Side-chain changes in a helical minibinder against a YlxR family protein

The chemical problem at this site is to cover hydrophobic side chains that lie among charged ones. The target, a YlxR family protein from a Deltaproteobacteria bacterium, presents a mostly helical surface where leucines and a phenylalanine are interspersed with lysines, glutamates and an arginine. A binder has to fit the nonpolar groups while leaving the charges with suitable partners or access to water. All structures and outcomes described here come from a model that predicts structure, and none has been tested experimentally.

Target sequence: MRRGHLPIRTCIGCHQKKRQDELVRLEMTPGGKVIINEKRGKGKRGYYLCPTLNCFTMAKKRSKLAQSLRGEECFLSFKERLSQEGIRGGGS

Starting design, a minibinder of 91 residues: EDIVRRYERLIRQAQETMRTVKLSKDNREMMEDIIEEMRLMIRAYRREMAKYGRSRRMRERIMRFYRRQLREFRSMYENILEEAEEEAKKQ

Backbone model:
Amino acid sequence: MRRGHLPIRTCIGCHQKKRQDELVRLEMTPGGKVIINEKRGKGKRGYYLCPTLNCFTMAKKRSKLAQSLRGEECFLSFKERLSQEGIRGGGS
Amino acid sequence: EDIVRRYERLIRQAQETMRTVKLSKDNREMMEDIIEEMRLMIRAYRREMAKYGRSRRMRERIMRFYRRQLREFRSMYENILEEAEEEAKKQ
């Protein structure tokens, strides 16, 4: 893992550029649902969001991704990921 | 004050806004979304407190997280209201 050389990605909510480790990675399943998958991609396109509800909600205004971000399951998965932000300090 | 009551108060504010303020289709959908999301947060909070709430450390951690998210919901609500007010001025 290259800690000092992570790619810069654009948040789909606020459109700010940030290091990949500052963002939540999302991908779209074949069924059109969005899931959180922070594993390195298997050739699947990644979308990135700041770990805030504000950016999640802003991303729902985008036409294509808005439909995929709606739903209780996606929201609860994102909320659970946010609850982990306070404990992600320097260790694995 | 109980965090559930704070969430419920914001939900009531949002519902009242939907009844009394003209919202664009997009703003109405966003308001409906945050209302449903807040209801989901209340259910999640109750489950977590039932499961972990005997620990003072866990209670404080849960409460801090849900208070932080409530501030985000309030900000989102206020932004929708501001946008609706700006749209009304263009009339």

The starting design meets the target with its second and third helices. Binder L40, M41, F65, F73 and M76 make nonpolar contacts, while binder E29, D33, E37, R43, E48 and E83 form salt bridges. Each round applies a change to the current lead, initially the starting design, and compares the variant with it.

Round 1. L40E scores far below the current lead. Binder L40, in helix 2, packs against target E72 and F75, whereas the glutamate variant has no reliably predicted position on the target. The change would put a carboxylate beside an aromatic ring and another acid, so the cost probably combines poorer nonpolar packing with charge repulsion. L40 stays.

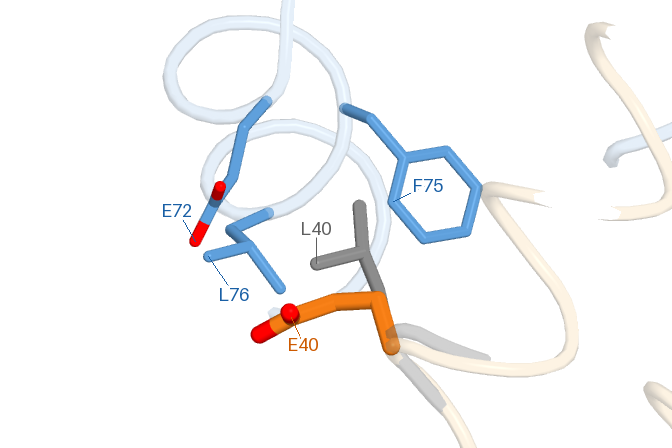
L40E, overlaid on the earlier design's pose near target E72, F75 and L76, with the old side chain in gray, the new one in orange and target residues in blue. Here and below, any dashes link polar atoms that lie close in one sampled model; only those that persist from model to model count as bonds in the text.

Round 2. For D33N, the predicted effect is strongly negative. Binder D33, in helix 2, lies against target K60 and forms salt bridges with both K60 and R70. With asparagine, the model cannot place the binder with confidence. The amide is almost the same size as the carboxylate but is neutral, which suggests that the negative charge is what matters between these basic residues. The aspartate is kept.

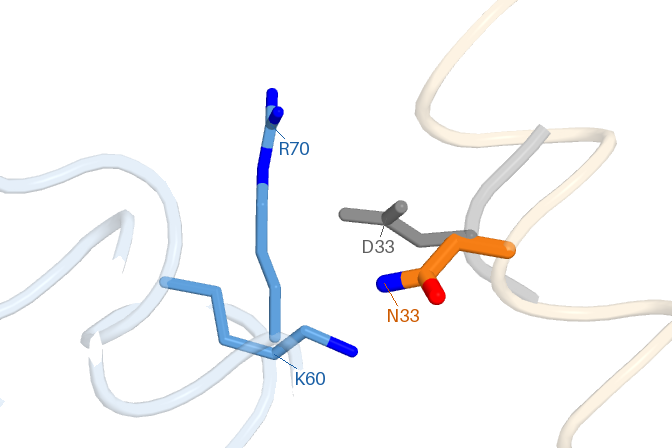
D33N beside target K60 and R70.

Round 3. F65M ranks much worse than the current lead. From helix 3, binder F65 rests on target K79, L82 and S83, and the methionine variant yields no dependable arrangement of the complex. Methionine is also hydrophobic, so that property alone seems insufficient. A flexible chain may be a poor substitute for a flat, rigid ring on this patch, and the change is dropped.

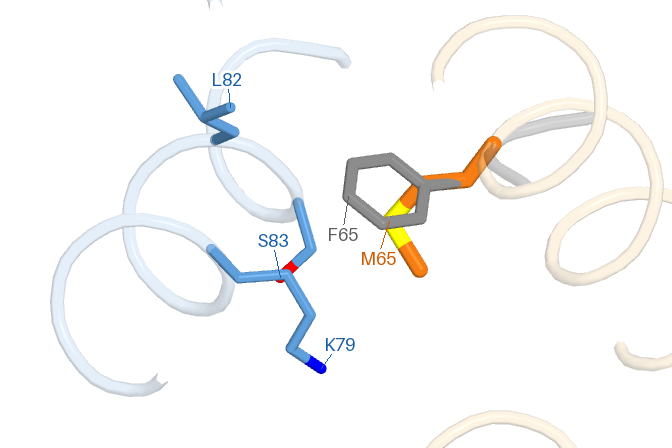
F65M, superimposed on the earlier design's pose, with target K79, L82 and S83.

Round 4. E37V has a large negative predicted effect. Binder E37, in helix 2, pairs its carboxylate with target K60 and also packs against target F75. Once valine replaces it, the docking is uncertain. Valine is short, has no polar tip and is less favorable in a helix, so it plausibly fails at a position suited to a longer side chain that can run past the ring and end among polar groups. E37 remains.

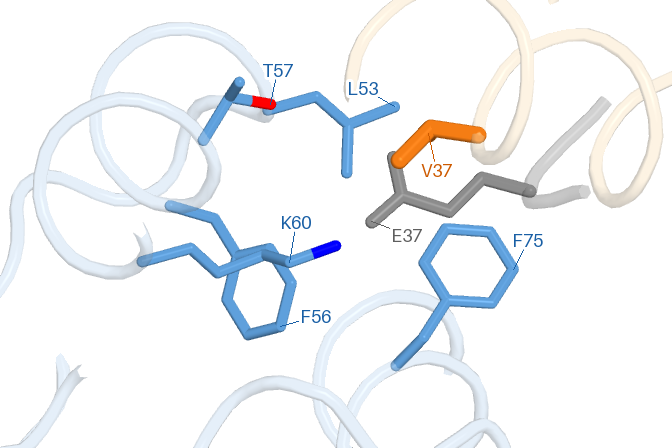
E37V among target L53, F56, T57, K60 and F75.

Round 5. With F65Y, the design scores well below the current lead. Tyrosine preserves the ring that binder F65 lays against target K79, L82 and S83, yet no trustworthy complex is predicted. The only addition is a hydroxyl, which may lack room or a hydrogen-bond partner, although there are no new contacts to confirm either explanation. The current lead is unchanged.

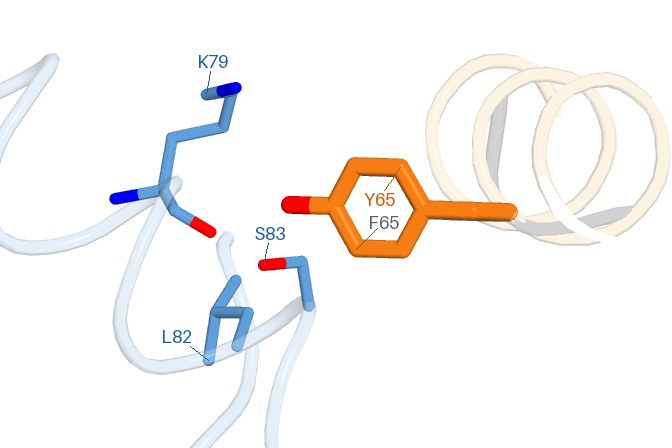
F65Y, placed on the earlier design's pose next to target K79, L82 and S83.

Round 6. The binder change E72K ranks far worse. Binder E72, in helix 3, forms a hydrogen bond to the backbone of target N54, and the lysine variant has no well-defined placement. A carboxylate can accept a hydrogen bond from a backbone NH, which lysine's ammonium group cannot do. Losing that bond, while adding positive charge against a lysine-rich target, is a likely cause. The glutamate is retained.

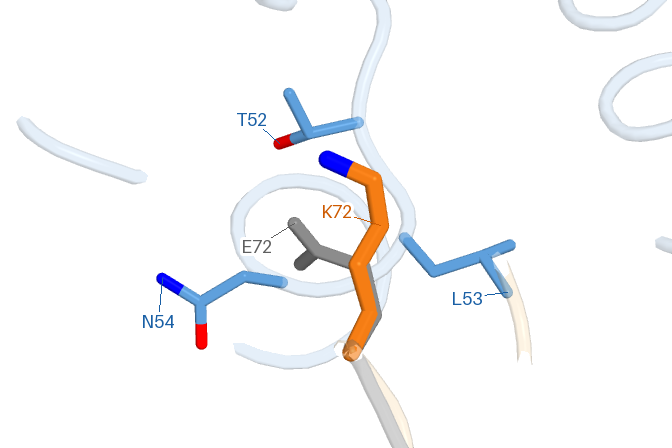
Binder E72K, overlaid on the earlier design's pose beside target T52, L53 and N54.

Round 7. L40I scores above the current lead. Binder I40 keeps the leucine's packing against target E72 and F75 and also reaches target L76. Elsewhere, binder E37 gains a hydrogen bond to target T57, while the salt bridges from binder E29 to target R70 and from binder E83 to target K61 disappear. Isoleucine has the same volume as leucine but branches closer to the backbone, and that shape apparently fits the nonpolar patch better. The lost bridges seem to matter less than what is gained. L40I is carried forward in the new lead.

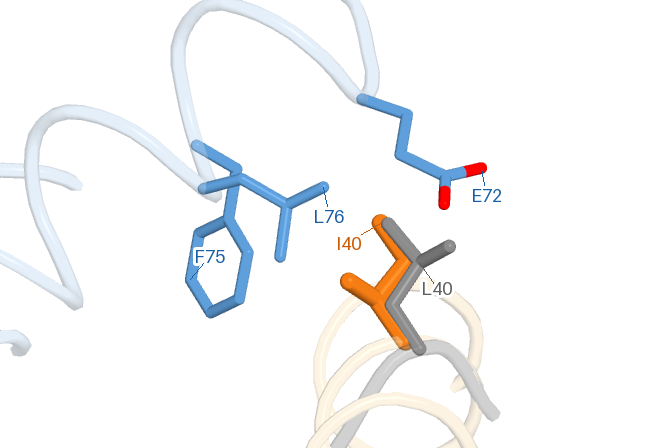
L40I against target E72, F75 and L76.

Round 8. E37Q ranks about level with the current lead. Binder Q37 keeps the glutamate's hydrogen bond to target T57 and its packing on target F75, but gives up the salt bridge to target K60. The bridge from binder D33 to target R70 is also lost. Taken with the valine result, this suggests that length and a hydrogen-bonding tip matter more at position 37 than charge does, though the two changes are made on different leads. With no gain to carry forward, E37 stays.

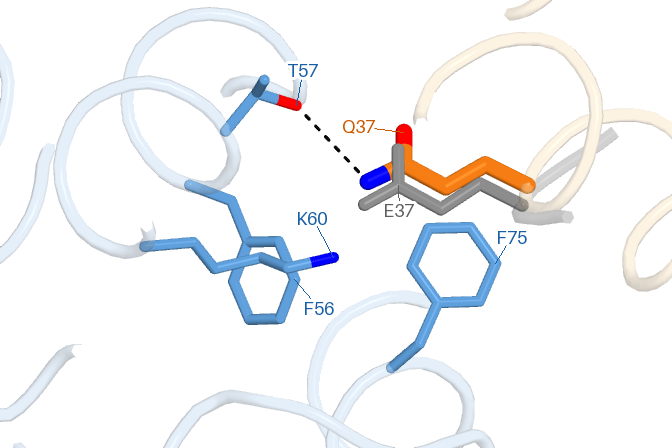
E37Q with target F56, T57, K60 and F75.

Round 9. The predicted effect of I40Y is negative and large. Binder I40 fits against target E72, F75 and L76, but with tyrosine the model finds no convincing way to seat the binder. A bulky ring with a polar end probably overfills a space suited to a compact aliphatic group. The change is discarded.

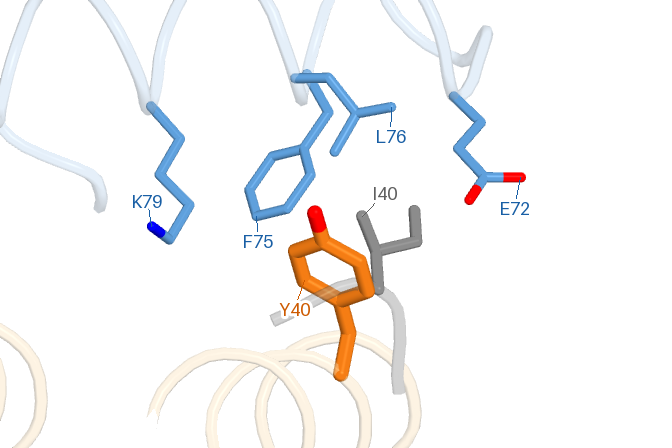
I40Y near target E72, F75, L76 and K79.

Round 10. I40V falls far below the current lead in score. Valine keeps the branching of binder I40 and is only one carbon smaller, yet the packing on target E72, F75 and L76 gives way to an uncertain complex. The missing carbon may be needed to fill the patch. Together, the variants at position 40 point to a narrow preference for a nonpolar side chain the size of leucine or isoleucine. I40 is kept.

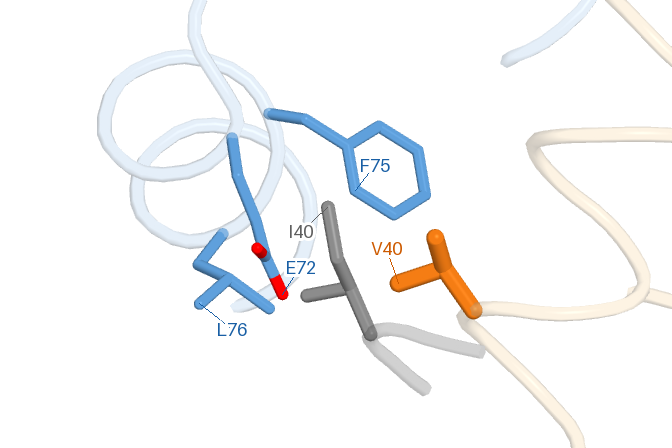
I40V next to target E72, F75 and L76.

Round 11. A44W ranks much worse than the current lead. Binder A44, a turn along helix 2 from I40, only grazes target L76 and K79, whereas tryptophan packs against L76. That added contact does not explain the decline. One possibility is that the large indole crowds a place where the helices approach closely and disturbs the fit of its neighbors. Alanine remains.

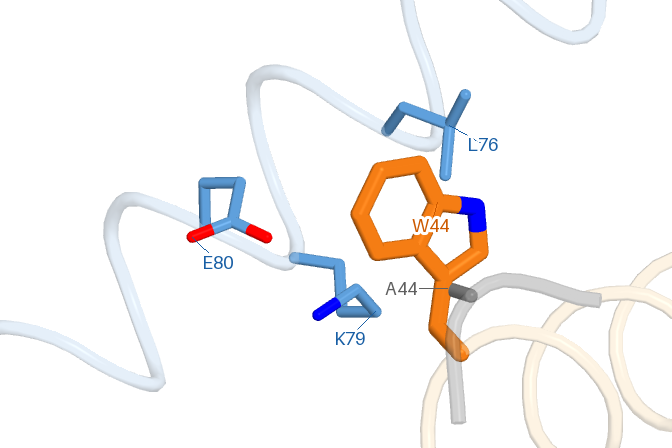
A44W facing target L76, K79 and E80.

Round 12. F65L has a strongly negative predicted effect. The ring of binder F65 covers target K79, L82 and S83, and with leucine in its place the binder's position is no longer predicted with confidence. Leucine, like methionine, offers hydrophobic bulk without a flat face, so the result again suggests a requirement for shape. F65 stays in the current lead.

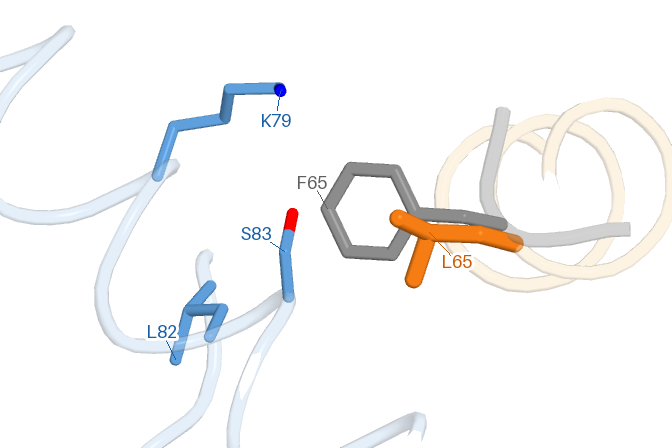
F65L, superimposed on the earlier design's pose alongside target K79, L82 and S83.

Round 13. Q69M ranks better than the current lead. Binder Q69, in helix 3, packs against target L53, and methionine keeps that contact while extending to target L82. Binder E72 also begins to pack on L53. Exchanging a polar amide for a flexible, nonpolar thioether probably suits a position between leucines, which offer no side-chain hydrogen bonds. The current lead now carries L40I+Q69M.

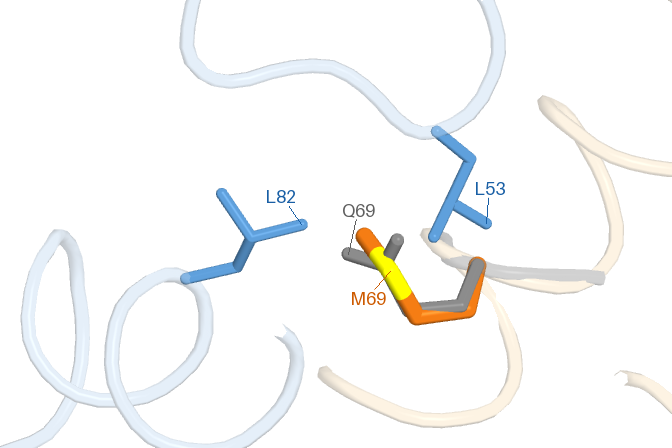
Q69M with target L53 and L82.

Round 14. F65A scores below the current lead. The packing of binder F65 on target K79, L82 and S83 shrinks to a marginal contact between alanine and S83. Elsewhere, binder M69 now packs on target K79 and binder M30 on target M58. The decline is milder than with methionine, tyrosine or leucine, so lost bulk cannot by itself explain the results at this position. M69 may partly compensate for the missing ring, but it is absent from those other variants, and the comparison is not direct. Phenylalanine is retained.

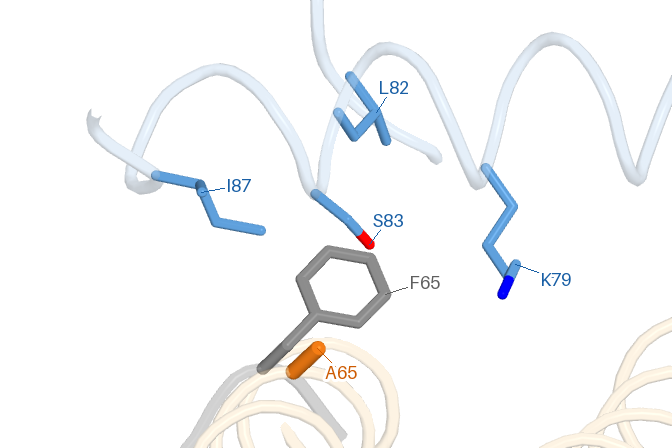
F65A near target K79, L82, S83 and I87.

Round 15. The predicted effect of D26E is essentially neutral. Binder D26, in helix 2, makes only a glancing contact with target K61, while the longer glutamate forms a salt bridge with target R62. The pair lies at the margin of the interface, where competition from water and the cost of ordering flexible side chains may cancel its benefit. The change is not adopted.

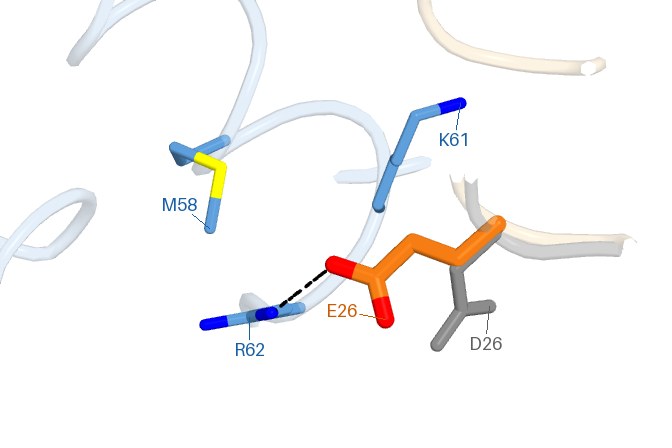
D26E beside target M58, K61 and R62.

Round 16. R61W scores about the same as the current lead. Binder R61, in helix 3, has no persistent contact with the target, whereas tryptophan packs on target S83 and I87. These residues lie toward the target's C-terminus, next to a glycine-rich tail that may be too mobile to reward extra packing. R61 stays.

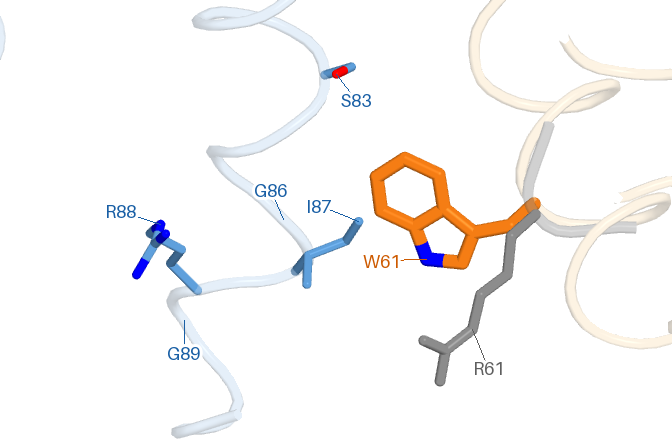
Binder R61W with target S83, G86, I87, R88 and G89.

The best design overall is the lead from round 13, L40I+Q69M, which ranks far better than the starting design and has a confidently predicted interface.

Final design: EDIVRRYERLIRQAQETMRTVKLSKDNREMMEDIIEEMRIMIRAYRREMAKYGRSRRMRERIMRFYRRMLREFRSMYENILEEAEEEAKKQ

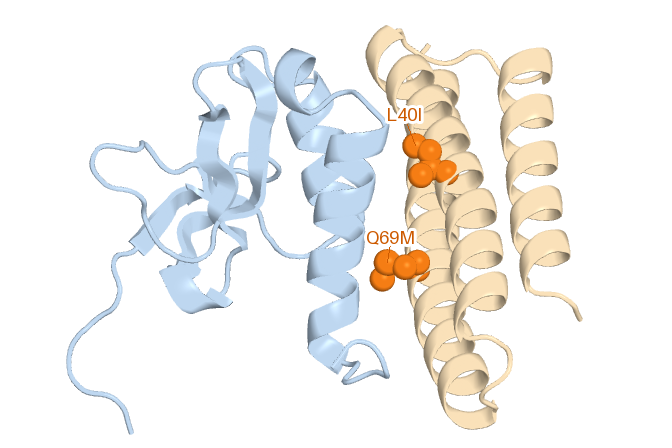
The whole final complex, with the target in pale blue, the binder in pale orange and the side chains that differ from the start as orange spheres.

For this target, the predictions favor closely fitted nonpolar side chains over target L53, F75, L76 and L82. Binder position 40 does best with isoleucine against target E72, F75 and L76, position 69 with methionine across target L53 and L82, and position 65 with phenylalanine on target K79, L82 and S83. Binder M41, F73 and M76 add to this packing, although their individual importance is untested.

Around that core, the predictions favor an acid at binder position 33 for target K60 and R70, and a long polar residue, glutamate or glutamine, at position 37 for target T57 and F75. They also favor keeping binder E72, whose backbone hydrogen bond goes to target L53 in the final design. Salt bridges from binder R43 to target E72 and from binder E48 to target K79 persist but are also untested.

The changes predicted to be harmful are an acidic, smaller or aromatic residue at binder position 40, a neutral amide at 33, valine at 37, tryptophan at 44, lysine at 72 and every replacement tried for F65. New contacts at the margins, from positions 26 and 61, bring no clear predicted gain, so the fit of the central side chains appears to count for more than enlarging the interface.